Varying a minibinder against lipid A 3-O-deacylase

A tryptophan stands out from a strand of Gemmatimonas lipid A 3-O-deacylase, and a 90-residue minibinder was modelled with nonpolar side chains from its first and third helices gathered around it. All structures here were computed, and each effect reflects a prediction model's rating of the interface rather than a measurement.

Target sequence: MMRIKRGTQVLAVSVGAMVAPTPAVAQPQLLRGSALQWQVALSDAVSTRTASHNEFIDGDFSTVAVQVAKPLVRWRGATFSWLVEIQPVIRVLSGAPPERVPTLANDPAEAGNPERLARYSLRRSVGVGIAPFGAEAQMPLAAHTHLIVNVTSGGAWFSQVVPYGKATQANFTVAPGVAFQQDVGSQSAMAVGYALHHLSNASMGGANPGMNSHLLFLRWTRKR

Starting binder: MDDIDAVLIGLEAFLGLLDEMDHRPRHAELRRKAKALLREMIAINKEYKALGEPSEEETEEFKRKARETMKRLLEVMGPLIPATFFGDDD

Backbone model:
Amino acid sequence: MMRIKRGTQVLAVSVGAMVAPTPAVAQPQLLRGSALQWQVALSDAVSTRTASHNEFIDGDFSTVAVQVAKPLVRWRGATFSWLVEIQPVIRVLSGAPPERVPTLANDPAEAGNPERLARYSLRRSVGVGIAPFGAEAQMPLAAHTHLIVNVTSGGAWFSQVVPYGKATQANFTVAPGVAFQQDVGSQSAMAVGYALHHLSNASMGGANPGMNSHLLFLRWTRKR
Amino acid sequence: MDDIDAVLIGLEAFLGLLDEMDHRPRHAELRRKAKALLREMIAINKEYKALGEPSEEETEEFKRKARETMKRLLEVMGPLIPATFFGDDD
């Protein structure tokens, strides 16, 4: 029987090392009454592809995000926060790769319906997003510099199906990301980062090609 | 990134954060409910992934369970978010 769970083995070993600490190891500290951190991010895709087959989509993905972070835990200098994100505007240009466009030969019902066939053309959509299930770690690199690792999760809703065809206007989203953050004032910071933005409908539509967007982002944080 | 794997990454990261708050007395019942529902959602997604090539019936069952569990999770998250972010902490 083939064992292909390398990620599981790495996770189990990492958890084992953390769970069996020496008596002198510092414990995580809960942060009570911590100040909210408000953040605004601008993101733009350098590459978009289908999630199902990693096929190039000749399109774009850009968004403005507003985030609030509640610092909850500190451990060995790192701060862990609950991150809630709203994307008041998402702009997407998406369509089917040529080999995924239906023809009368391979899918006559779809190809023979002009309204359905139009969903495979490269087309622009506007959407909104909410990601209430986020987590962010801020790890010190220097006195005023942090490495950021986060994951945001939620949903997004678009004016048209995304990415194309038998997909849906409503999609689930997950976006793991990393960033370099620099304090730029006594109460503010700027970060430059990368996120892999995944959207899909979890097979709730007629098809689920999904979309992975490789985002670069710039984020402003107000710490108070 | 595969669809189910992406969902599991998000759910497990968020559950890990909530687990670190487990001993806070304020809003403990809402957190307990949220964690139970997150574990349920994780289990639903893992079971579906394990099917490999799910039947149409298996896919519809997954959708129903996921939708019902997500609805319950959002009902708990509605009060939990403002309580955690803006509430007085003991």

Each design made one mutation in the parent sequence, meaning the best binder up to that point.

The first design was Leu17Phe, in helix 1, where the leucine lay against the target's Ser81, Trp82 and Ala135. Predicted binding improved, and the mutation was kept. Phenylalanine retained those neighbours and also reached target Leu72 and Phe80, suggesting that its ring filled this nonpolar patch more completely.

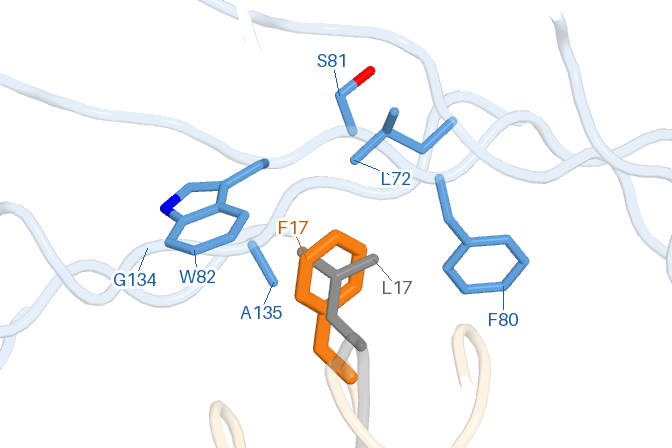
Leu17Phe, with the old side chain in gray, the new one in orange and target residues, including Leu72, Phe80 and Trp82, in blue. Only one of the repeated predictions is pictured each time, with dashes for its possible hydrogen bonds; the text counts only contacts that most of the models share.

Met1Ala shortened the binder's first residue, which touched target Leu196 and His198 and made backbone hydrogen bonds to His198 and Asn212. Predicted binding fell sharply, and the binder could not be placed reliably. Alanine can form the same backbone bonds, so the methionine side chain probably helped seat this end of the chain.

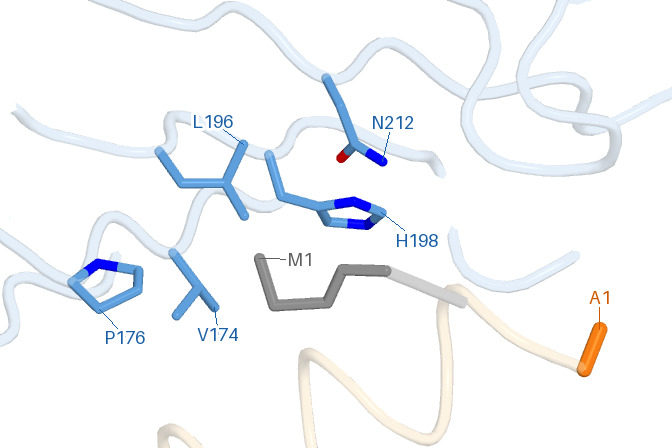
Met1Ala, overlaid on the parent's pose, near target Leu196, His198 and Asn212.

Asp3Arg reversed a charge early in helix 1, where the aspartate met target Ser200 and hydrogen-bonded to Asn208. The result was a large reduction in predicted binding, with no dependable model of the complex. A long, positive side chain may not fit a polar spot that accommodated a short hydrogen-bond acceptor.

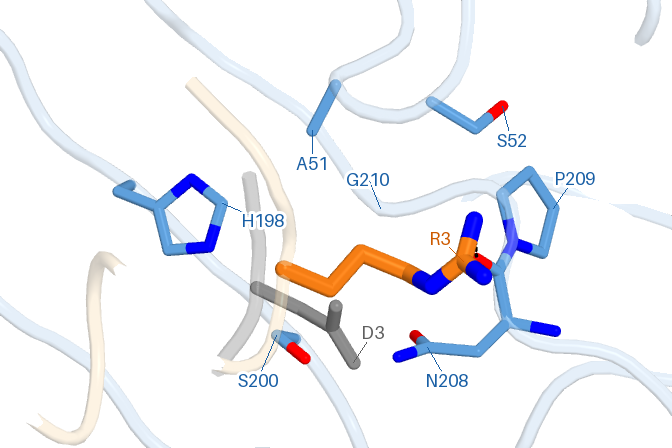
Asp3Arg beside target His198, Ser200 and Asn208.

In the binder's tail, Asp89Trp replaced a residue resting against target Arg32. Predicted binding was greatly reduced, and the binding arrangement became uncertain. The bulky ring may have been hard to accommodate beside this target loop.

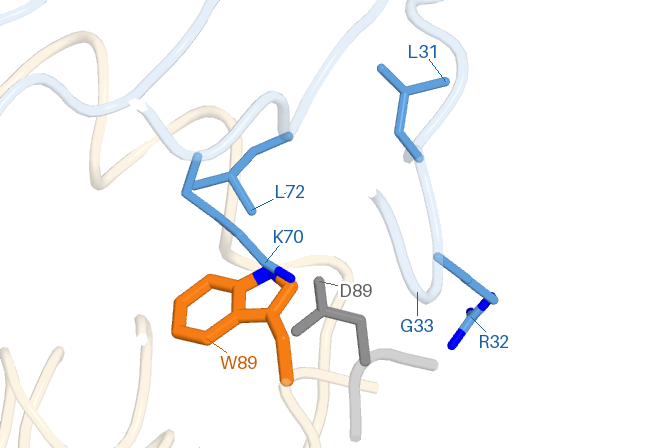
Asp89Trp with target Arg32, Gly33 and Lys70.

Phe14Leu exchanged a helix 1 ring that touched target Trp82, Phe133 and Gly134 for an aliphatic side chain. This reduced predicted binding severely and left the binder's position unresolved. Leucine is also nonpolar, so the size and flat face of phenylalanine likely mattered next to the two target rings.

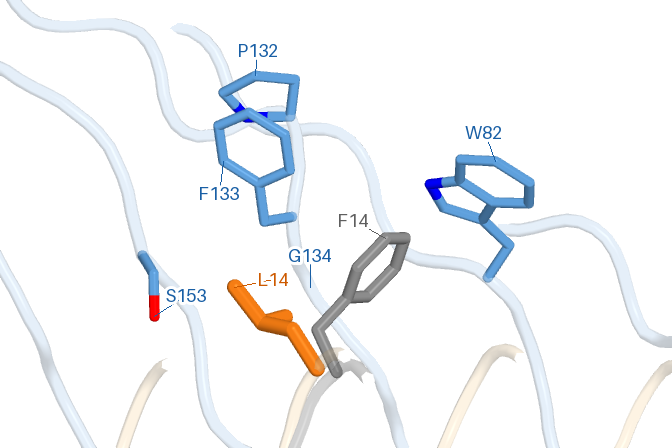
Phe14Leu, overlaid on the parent's pose, with target Trp82, Phe133 and Gly134.

Leu8Phe enlarged a helix 1 residue that had no consistent contact with the target. Predicted binding dropped steeply, and no convincing complex emerged. The contacts do not explain this loss.

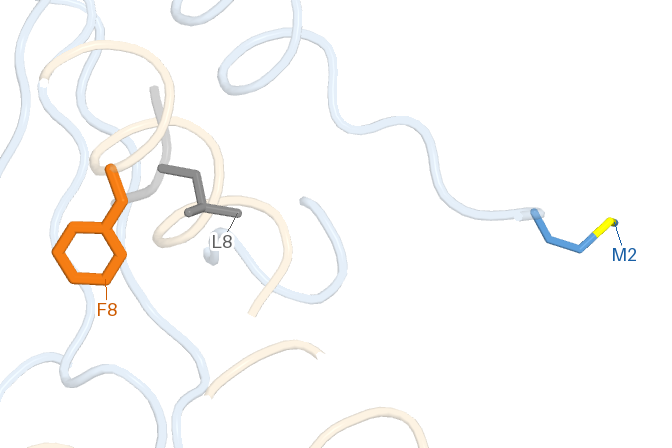
Leu8Phe shown with target Met2.

Asp19Glu lengthened an acidic side chain in helix 1 that likewise had no regular partner on the target. Predicted binding improved, and Glu19 joined Phe17 in the parent sequence. The glutamate made no lasting contact either, although the binder's distant Asp90 now met target Arg32. Glutamate favors helices more than aspartate does, so the benefit may have come through the binder's own fold.

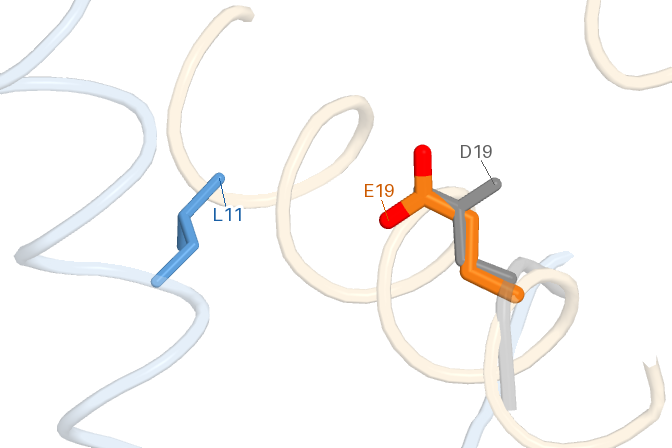
Asp19Glu shown with target Leu11.

Ala6Thr placed a branched side chain where helix 1 lay against target Val174 and His198. Predicted binding was much reduced. Threonine kept both contacts, and binder Asp3 gained hydrogen bonds to target His198 and Ser200. However, binder Met1 lost target Leu196 and its backbone bond to His198, while binder Ala13 left target Val151. The added bulk probably shifted the helix.

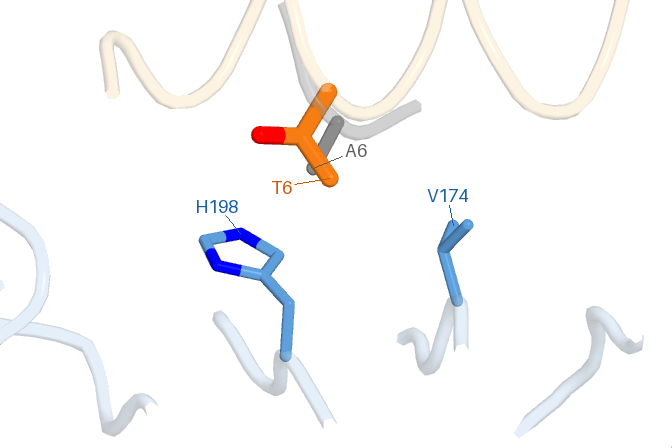
Ala6Thr next to target Val174 and His198.

Leu18Pro changed another helix 1 residue that leaned on target Trp82. A large fall in predicted binding followed, with no trustworthy placement of the binder. Proline lacks the backbone hydrogen-bond donor that a helix needs, so it may have distorted this segment as well as removing the leucine contact.

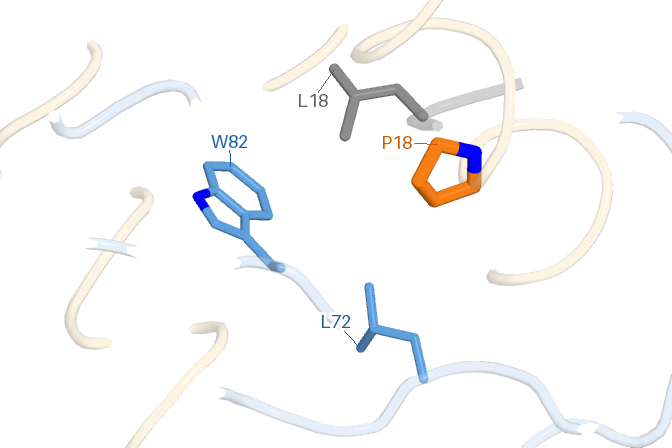
Leu18Pro with target Leu72 and Trp82.

Phe17Trp enlarged the ring that, in the parent sequence, sat against target Phe80, Ser81, Trp82 and Ala135. Predicted binding was strongly reduced, and the complex could not be modelled with confidence. Taken with the leucine variant, this suggests a space that phenylalanine fills and tryptophan overfills.

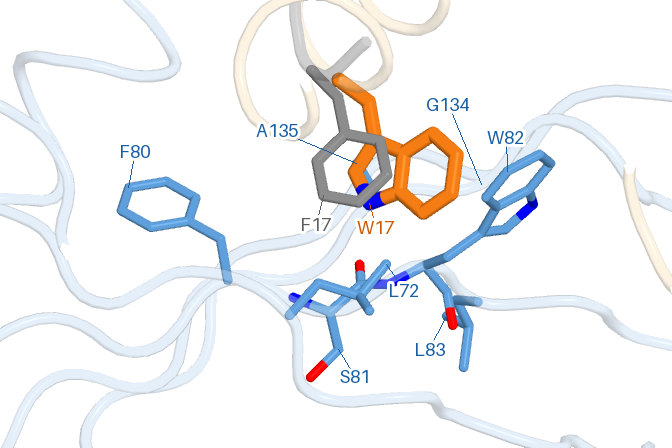
Phe17Trp, overlaid on the parent's pose, with target Phe80, Ser81, Trp82 and Ala135.

Ala6His put a polar ring in place of the methyl group facing target Val174 and His198. It cut predicted binding heavily. Histidine touched only target His198, and binder Met1 came away from target Leu196 and His198, although binder Asp3 again gained hydrogen bonds. Both larger residues at position 6 thus disturbed Met1, which implies that there is little spare room here.

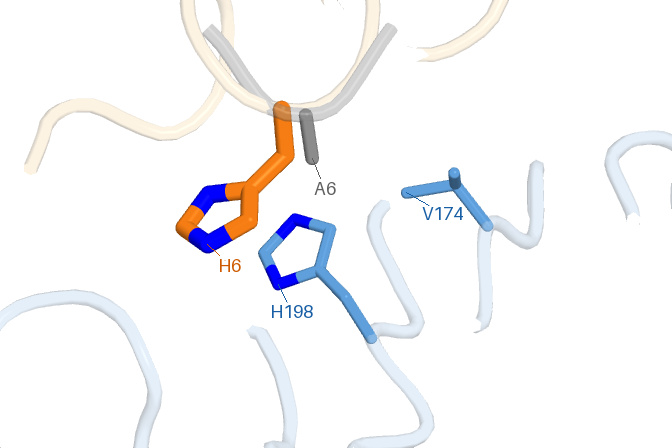
Ala6His next to target Val174 and His198.

Val7Met lengthened a helix 1 residue that only grazed target Val174. This design improved predicted binding and became the parent sequence. Methionine reached target Phe172, while binder Met21 and Lys63 picked up target Trp82 and Ser203, respectively. The flexible nonpolar chain probably bridged a gap that valine was too short to cross.

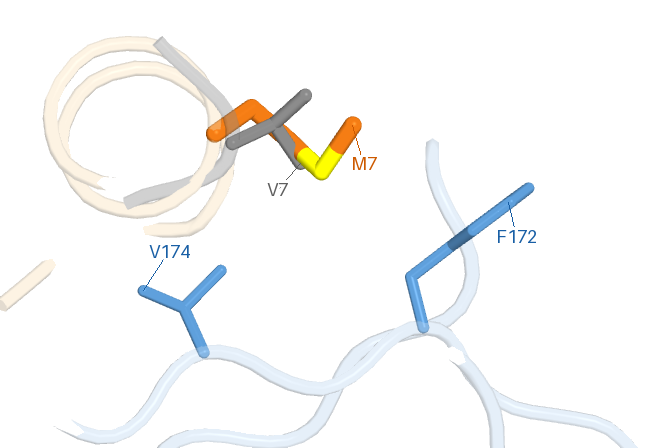
Val7Met with target Phe172 and Val174.

In helix 3, Phe85Trp altered a ring surrounded by target Leu36, Val68, Lys70, Trp82 and Val84. Predicted binding declined greatly. Tryptophan kept all these neighbours and added a backbone hydrogen bond to Lys70, but binder Phe14, Leu18 and Arg24 lost contacts with target Gly134, Trp82 and Leu31, respectively. Despite some gains elsewhere, the larger ring may have nudged helix 1 out of position.

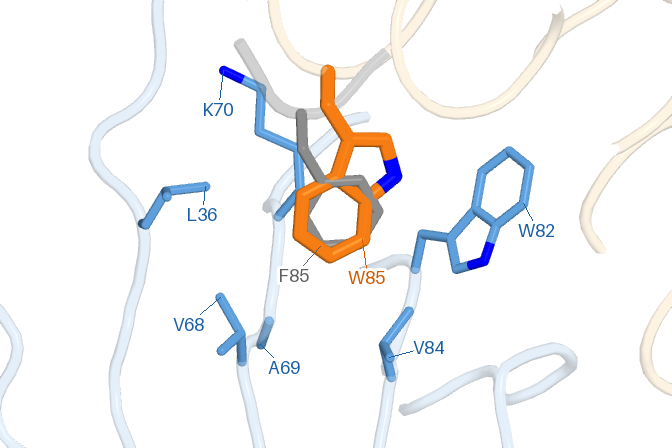
Phe85Trp among target Leu36, Val68, Lys70, Trp82 and Val84.

Ile9Ser put a small polar residue in helix 1, where isoleucine brushed target Val151. The reduction in predicted binding was large. Serine found no regular partner, binder Ala6 and Ala13 lost target Val174 and Val151, and binder Met1 lost its backbone bond to target His198. Isoleucine may have supported the surrounding packing more than its own light contact suggested.

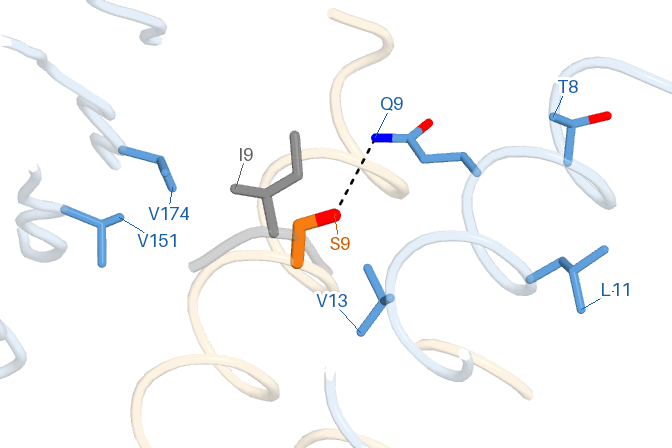
Ile9Ser with target Val151 and Val174.

Arg24Asp reversed a charge in the loop after helix 1, where arginine touched target Leu30 and hydrogen-bonded to the backbones of Leu31 and Leu72. Predicted binding improved, so the mutation was carried forward. Aspartate kept only the Leu30 contact, but binder His23 now lay against target Pro28 and bonded to its backbone, and binder Met21 traded target Trp82 for Val73. The shorter side chain perhaps let the loop settle in a way that outweighed the lost bonds.

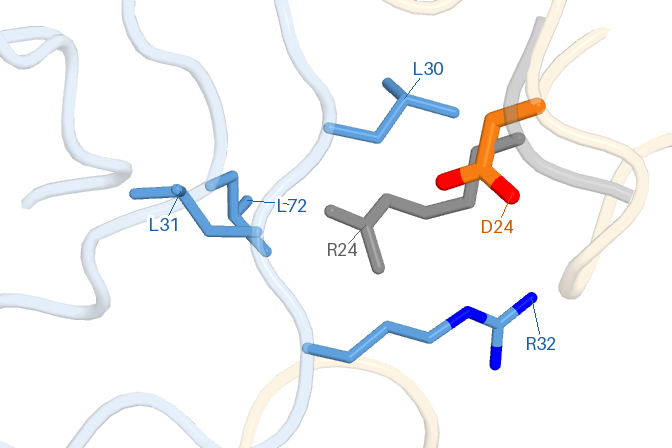
Arg24Asp with target Leu30, Leu31, Arg32 and Leu72.

Asp89Ser removed a charge from the tail, where the aspartate by now formed a salt bridge with target Lys70 and a hydrogen bond to the backbone of Gly33. Predicted binding was essentially unchanged, and the parent sequence was retained. Serine made no persistent contact, but binder Asp88 took over both interactions, which likely offset the loss.

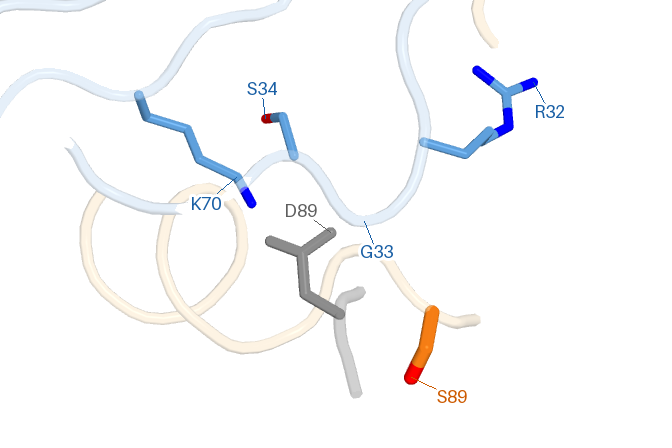
Asp89Ser with target Gly33 and Lys70.

The best design overall was Val7Met + Leu17Phe + Asp19Glu + Arg24Asp, with predicted binding greatly improved over the start and a confidently modelled interface.

Final binder: MDDIDAMLIGLEAFLGFLEEMDHDPRHAELRRKAKALLREMIAINKEYKALGEPSEEETEEFKRKARETMKRLLEVMGPLIPATFFGDDD

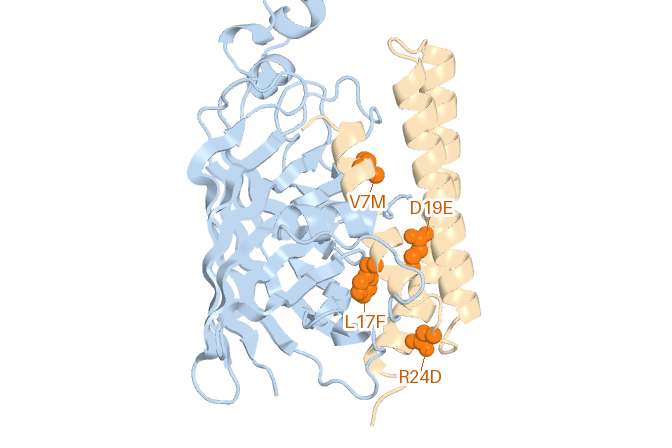
The final complex, with the target in pale blue, the binder in pale orange and the mutated side chains as orange spheres.

The predictions favor a binder that surrounds target Trp82 and Phe133 with closely fitted nonpolar side chains. Phenylalanine was preferred at binder positions 14, 17 and 85, alongside Leu18 and a helix 3 face of Leu73, Leu74, Met77, Leu80 and Ile81 that was not varied. Near target Val151, Phe172, Val174 and His198, they favor methionine at binder positions 1 and 7, a short acidic residue at 3, a tiny one at 6 and a nonpolar one at 9. At the margins they favor binder Glu19 and Asp24, and tolerate serine at 89 when a neighbouring aspartate can reach target Lys70.

They argue against tryptophan at binder positions 17, 85 and 89, extra bulk at 6 or 8, arginine at 3, proline at 18, and smaller side chains at 1, 9 or 14. Added size was favored where it reached new nonpolar surface without dislodging the rest of helix 1.